A lysine on an exposed strand, set between a leucine and a methionine, marks the binding site on this bacterial DUF3846 domain-containing protein. The binder is a 118-residue nanobody, numbered sequentially along its chain. All structures and effects described here are predictions from modelling, and none has been checked by experiment.

Target: MKEFEVTITETLQKSITVEAATREEAQAMVEEMWDKGDVVLDADHFVGAEFSCNDGQEIEADKPIEVLLVEPGQYARMTTIGSSLEDIQKVVGGYIQEAPFFRDPVTLVCNEEGKISGLPLNRAIRDDDGKIIDVVAGTFFICGAEGDHFSSIPKELQKKYEEKFKKPEAFLKMGRSIMAIPTEPTAANPKPDRKAPGMEL

Starting nanobody: QVQLVETGGGLVQPGGSLKLSCAASGSIFIIDFMGWYRQAPGKQRELVATMDNEGVTLSEDSVKGRFTISRDNAKNTVYLQMNSLKPEDTAVYYCNADSVSELFEDYWGQGTQVTVSS

The predicted pose of the binder on its target:
């Protein structure tokens, strides 16, 4: 699938008869009339159209992208995923939500209903003072926020975000506050969903 | 809108046991944390034990080995098994519930009295 730029050029022509001593004077007279708006060209003066098209460029939305993948209970890792909406929905397990938590040209993509549907708690999101401002439930990824398509996380930012989200987090109730504590991955089993009647852990 | 109802308090002799129960109702969100706090006369409310929805617990040092917290997620109910009770465990015990979906909002029961005396 390619994106093309097609340019449409319409030509309008109108002939004006004037009396002058020289060719140059006649042309200047009509030019002044046109500049002042005494002569106006419109659709009645149409004589043709030309179309040009560039060679086109492949649409990047369908190409694989490099992302930071963050799974509950696992180390964050750089990986490659498909960039179509269907591919991304499979990664997060449902309809997507983009969350512009960061000042860098990156975005966080997660499950739109992760909290309500009971997906496992994943990572805390913190403000510049280190205060928890949100918690993401379920698998999410971080990608580039440039342009109209999901794009690879910029190479110069990969280490920053990998370190930021590297370790899984345990969530604890400390007094009246919820705390997110870095921890190590548990045995190979993925975290269970939070919302299942009779679910055992 | 979430309501918590505690049961199981009472009077018991030193060395005795009690089991507290707290059922939550009315929540449309996952209750991520349930737990127990206590407040003795003239003291501040203090943590006793909490449990998340994955079974991870946090307990105060003074009750470790004597108190055991558990949950029945199907019933939205948390329990506190209190063994080897001491006079210093005398307090009003409060159930607490918290949801990450409603950050900075938590819910409390009315409390149940536990009295340990000879």

The lysine is the target's K173. At the start it forms salt bridges with the binder's D98 and D106 in CDR3, while F33 in CDR1 lies against F171, L172, K173 and I178. L58 in CDR2 rests on M174, and framework Y37 hydrogen-bonds to the G175 backbone. Throughout, residues numbered 115 or higher belong to the target and lower numbers to the binder. Each round starts from the best design so far, called the parent sequence.

Round 1 makes the CDR2 substitution V56L, and predicted binding becomes much stronger. Valine has no steady contact, whereas the longer leucine reaches the target's L172, probably burying nonpolar surface. The pose shifts: framework L47 meets M174 and T50 hydrogen-bonds to the K173 backbone, while the F29–I116, I30–G118 and N96–K173 contacts disappear. This variant becomes the parent sequence.

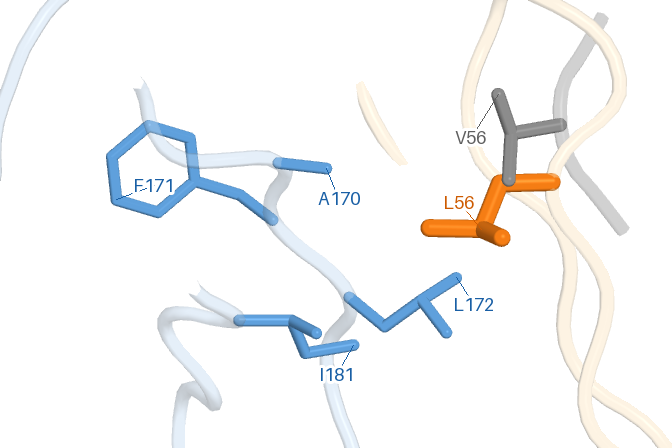
V56L near the target's A170, F171, L172 and I181, with the old side chain gray, the new one orange and target residues blue. Each close-up shows one of several predicted models, with close polar atoms joined by dashes; only those that persist from model to model count as bonds in the text.

Round 2 combines D32N, M51Y, L58R and S101Y, giving much weaker predicted binding. The model cannot place this binder reliably. D32N removes the charge that pairs with R194, L58R brings a charge to nonpolar M174, and bulky tyrosines replace residues that only graze L172 (M51) or K115 and I116 (S101). Any of these could be responsible.

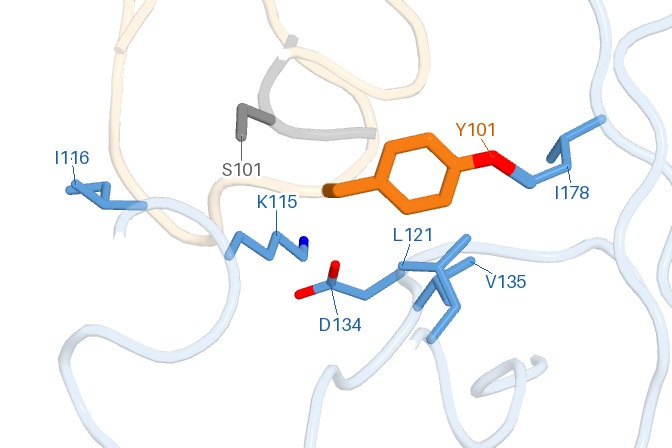
S101Y with the target's K115, I116, L121 and D134.

With D32L, L56I, D98Q and V100T in round 3, predicted binding is far weaker. No dependable pose emerges. The acids that pair with R194 and K173 both become neutral, the side chain against L172 changes shape, and V100 gains a polar hydroxyl beside K115 and L121. Their separate costs are unknown.

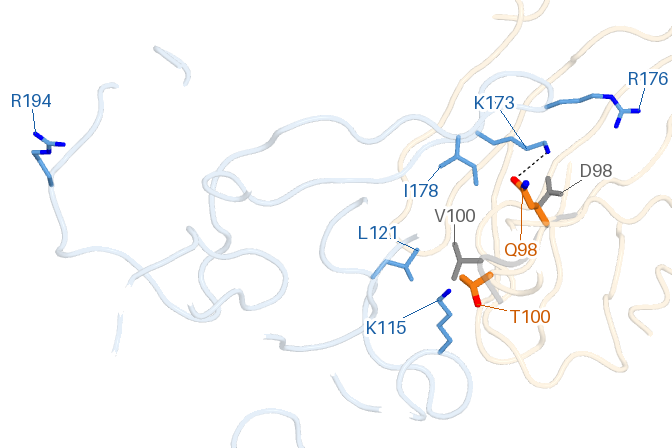
V100T and D98Q with the target's K115, L121, K173 and R176.

Round 4 tries I30L, D52R, E54Q and T57F, and predicted binding weakens sharply. The binder's placement is uncertain. In the parent sequence, I30 lies against R194 and K195, E54 pairs with K191, and D52 and T57 skim L172. Losing acids and adding an arginine may suit this basic neighborhood poorly, though the extra bulk could also matter.

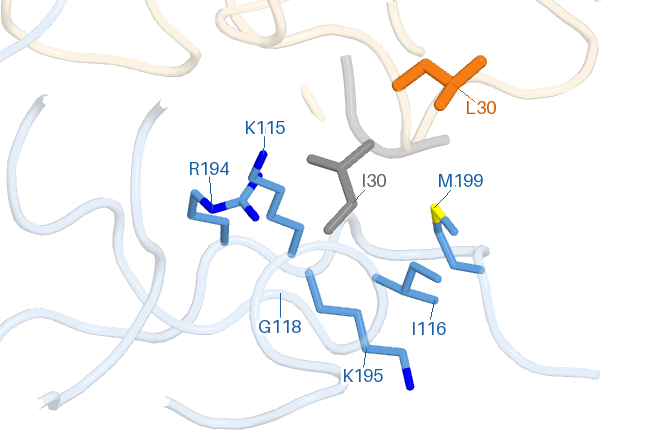
I30L laid onto the parent pose, near the target's G118, R194 and K195.

For F33N, L56W, L58F and S101G in round 5, the model predicts much weaker binding. The F33 ring spans F171, L172, K173 and I178, but the small, polar asparagine keeps only L172. W56 leaves L172 for A170 and T183, F58 still meets M174, and G101 merely brushes K115. Losing the central ring is a plausible cause, although it is not tested alone.

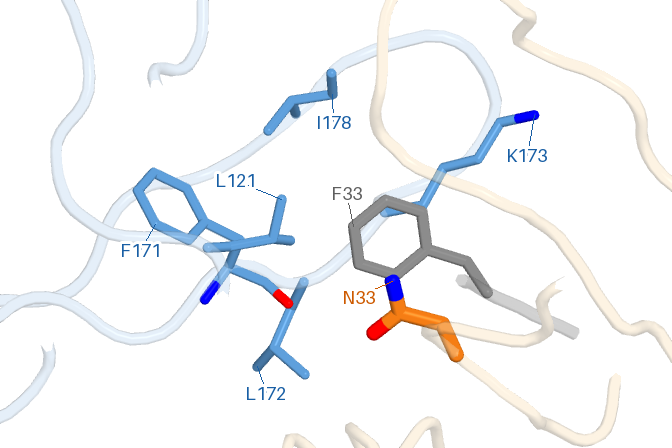
F33N with the target's L121, F171, L172, K173 and I178.

Round 6 introduces V100L in CDR3, and predicted binding is weaker. Valine touches K115 and L121 and hydrogen-bonds to K115 through its backbone. Leucine keeps L121 and reaches V135 and I178, but gives up K115. Its neighbor S101 gains a bond to the K115 backbone, while L103 leaves D134. The added nonpolar contact apparently fails to repay the rearrangement of the loop.

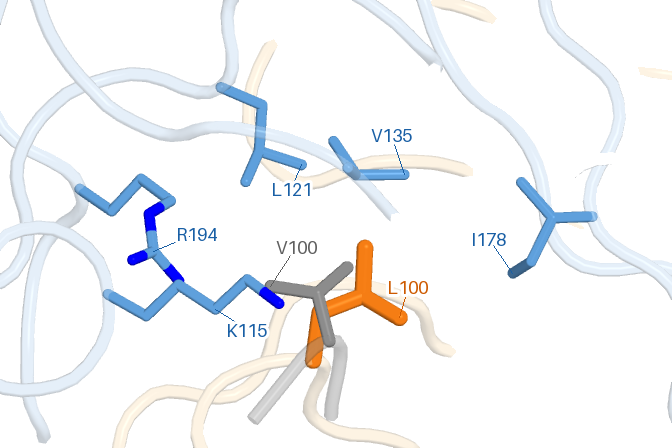
V100L with the target's K115, L121, V135 and I178.

Weaker predicted binding follows I30F, D52N, L56F and V100T in round 7. In a shifted pose, F30 loses R194 and K195, F56 moves from L172 to A170 and T183, and T100 trades K115 for V135 and I178. N52 gains a hydrogen bond to the F171 backbone, but the T50–K173 bond goes. Like tryptophan, phenylalanine at 56 misses L172, suggesting that rings fit poorly there.

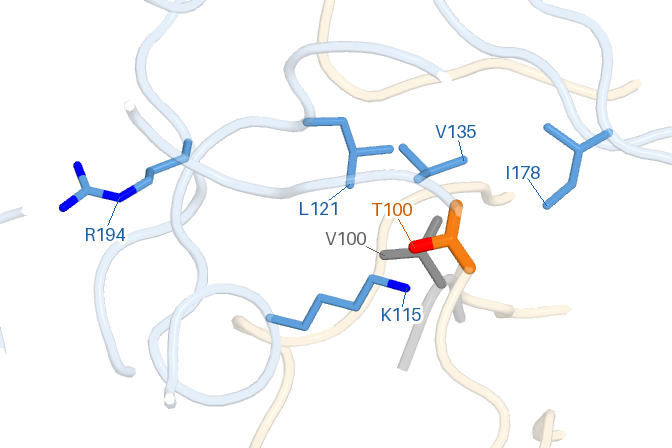
V100T with the target's K115, L121, V135 and I178.

Round 8 tests D52N alone, and predicted binding is essentially unchanged. Aspartate only grazes F171 and L172. Asparagine, whose amide can donate a hydrogen bond, engages the F171 backbone and rests against L172. I28 also gains E200 and L201, while L103 loses D134. The new contacts bring no net benefit, so the parent sequence stays.

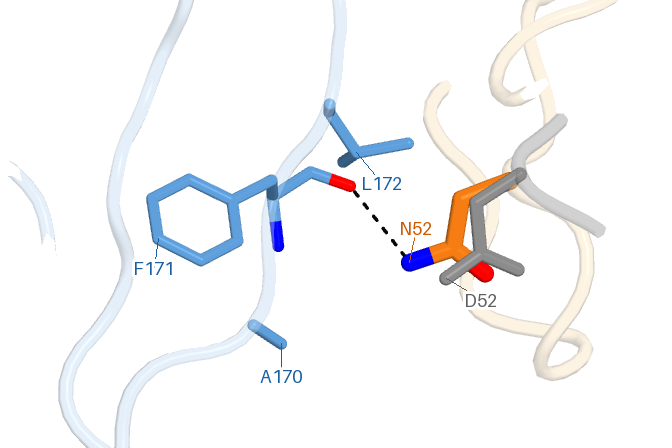
D52N beside the target's A170, F171 and L172.

In round 9, L58I makes predicted binding much weaker. Isoleucine loses leucine's contact with M174 and only brushes L172, and the T50 bond to the K173 backbone disappears. Gains at I116, V135 and K115 do not compensate. The two side chains are isomers, so shape is the likely issue: isoleucine branches closer to the backbone.

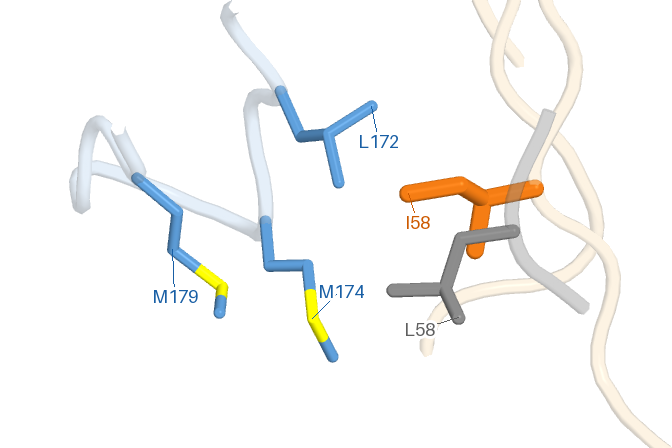
L58I with the target's L172, M174 and M179.

Predicted binding is far weaker with L58V in round 10. The shorter valine misses M174 and just grazes K173. The pose shifts, undoing the L47–M174 and T50–K173 contacts and restoring the starting contacts of F29, I30 and N96. This suggests that L58 helps hold the arrangement gained in round 1.

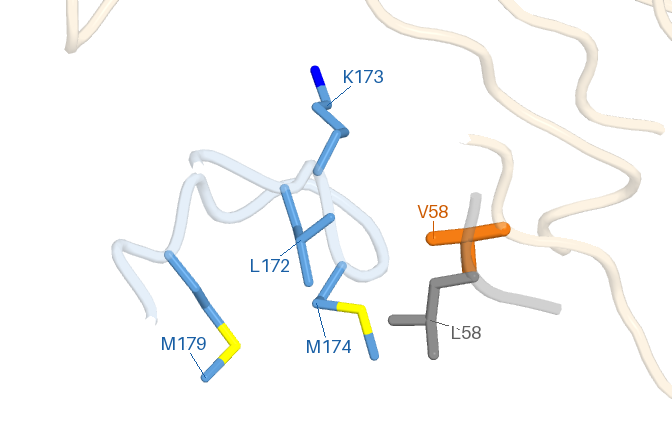
L58V with the target's L172, K173, M174 and M179.

Round 11 brings D32N, D52Y, V100K and S101R together, and predicted binding is greatly weakened. The model settles on no trustworthy complex. The acid paired with R194 is gone, a large ring replaces D52 beside F171, and positive charges arrive near K115. Repulsion is plausible, but the substitutions cannot be separated.

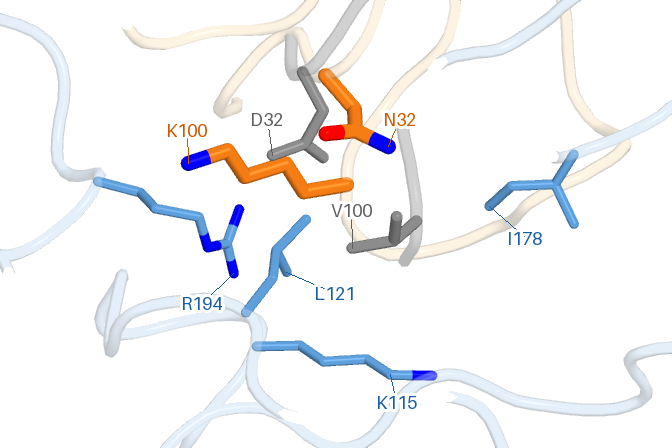
V100K and D32N laid onto the parent pose, with the target's K115, L121, I178 and R194.

D32T, T50Y, L56Y and D98K, in round 12, yield much weaker predicted binding. The pose is again unresolved. D98K turns a salt-bridge partner of K173 into a like charge, and D32T removes the partner of R194. The tyrosines may also crowd the strand where T50 bonds to K173 and L56 meets L172.

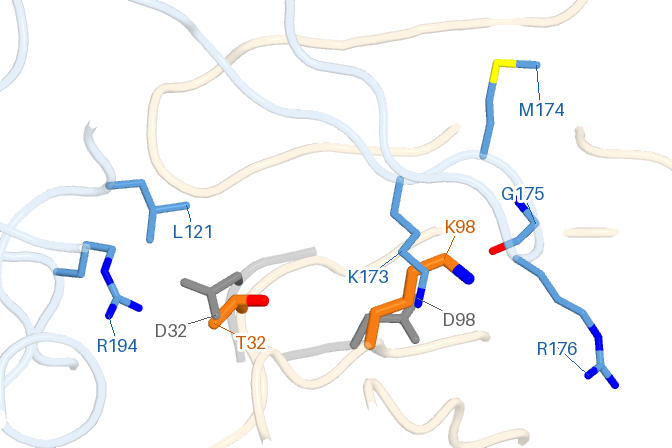
D98K and D32T laid onto the parent pose, with the target's K173, R176 and R194.

Round 13 makes L58T, and the prediction is for far weaker binding. No reliable pose is found. Threonine is short, partly polar and branched near the backbone like isoleucine and valine, so it probably cannot replace leucine against M174 either.

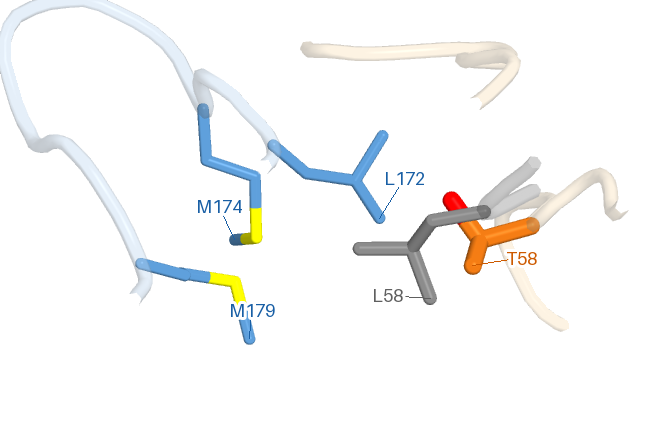
L58T laid onto the parent pose, beside the target's L172, M174 and M179.

With L56M in round 14, predicted binding turns much weaker. Methionine keeps L172 and adds A170, and L58 and V100 gain contacts too, but the T50–K173 hydrogen bond is lost. The flexible chain may seat CDR2 less firmly than leucine does, although the contacts do not fully explain so large a drop.

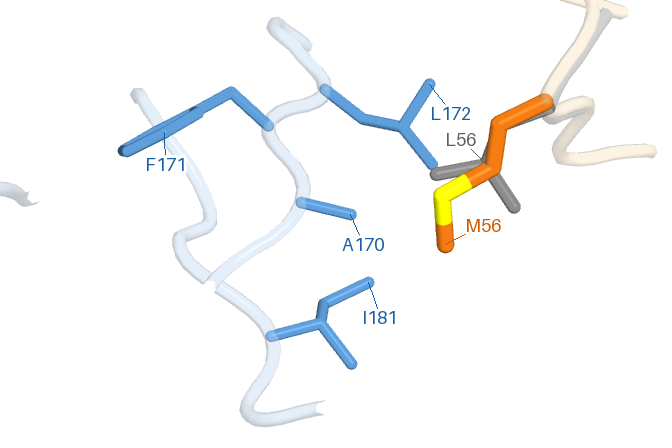
L56M near the target's A170, F171, L172 and I181.

Round 15 combines D32N, D52N, S101A and L103G, and predicted binding is stronger. N32 gives up the R194 salt bridge and only skims L121, while N52 bonds to the F171 backbone. A101 sits against K115 and I116, which serine only grazed, and G103 lets go of D134. The pose shifts: F29 regains I116, I30 exchanges R194 for G118, F104 reaches I178, and the E54–K191 salt bridge is lost. D52N alone was neutral, so the gain presumably involves the other substitutions, though none can be singled out. All four are carried forward.

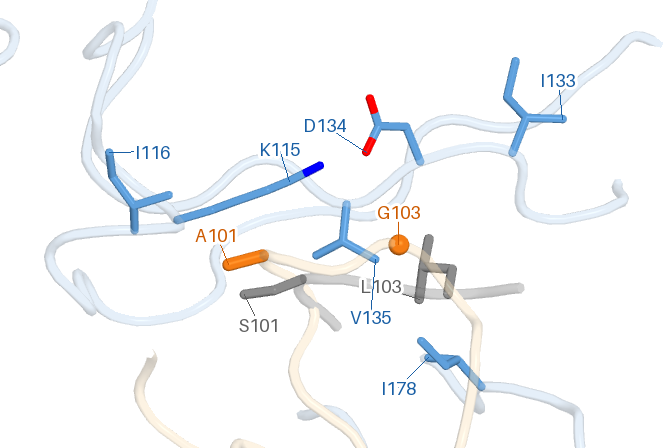
L103G and S101A with the target's K115, I116, I133, D134 and I178.

The best design overall carries D32N, D52N, V56L, S101A and L103G. Its modelled interface is confident, and its predicted binding is much stronger than that of the starting nanobody.

Final sequence: QVQLVETGGGLVQPGGSLKLSCAASGSIFIINFMGWYRQAPGKQRELVATMNNEGLTLSEDSVKGRFTISRDNAKNTVYLQMNSLKPEDTAVYYCNADSVAEGFEDYWGQGTQVTVSS

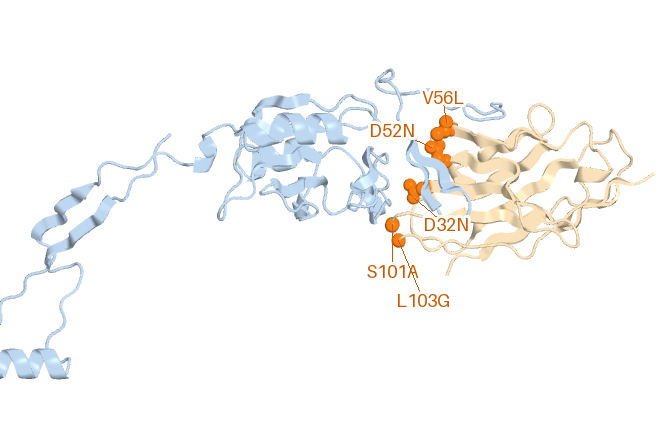
The final complex, with the target pale blue, the binder pale orange and side chains that differ from the start as orange spheres.

The predictions favor a binder that follows the target's strand from F171 to G175. Leucine at 56, against L172, and leucine at 58, against M174, have the clearest support from single substitutions. Around them, the best design keeps an aromatic ring at 33, backbone-binding polar groups at Y37, T50 and N52, and acids at 98 and 106 facing K173, though these are not individually shown to be necessary. Toward K115, I116 and L121, the model favors compact nonpolar residues, V100 and A101, with F104 covering I133, D134 and I178. The salt bridges to K191 and R194 appear dispensable in this pose.

The predictions argue against isoleucine, valine or threonine at 58, methionine at 56 and leucine at 100. Rings at 56, added positive charges and loss of the F33 ring are also disfavored, though that evidence comes only from combined substitutions.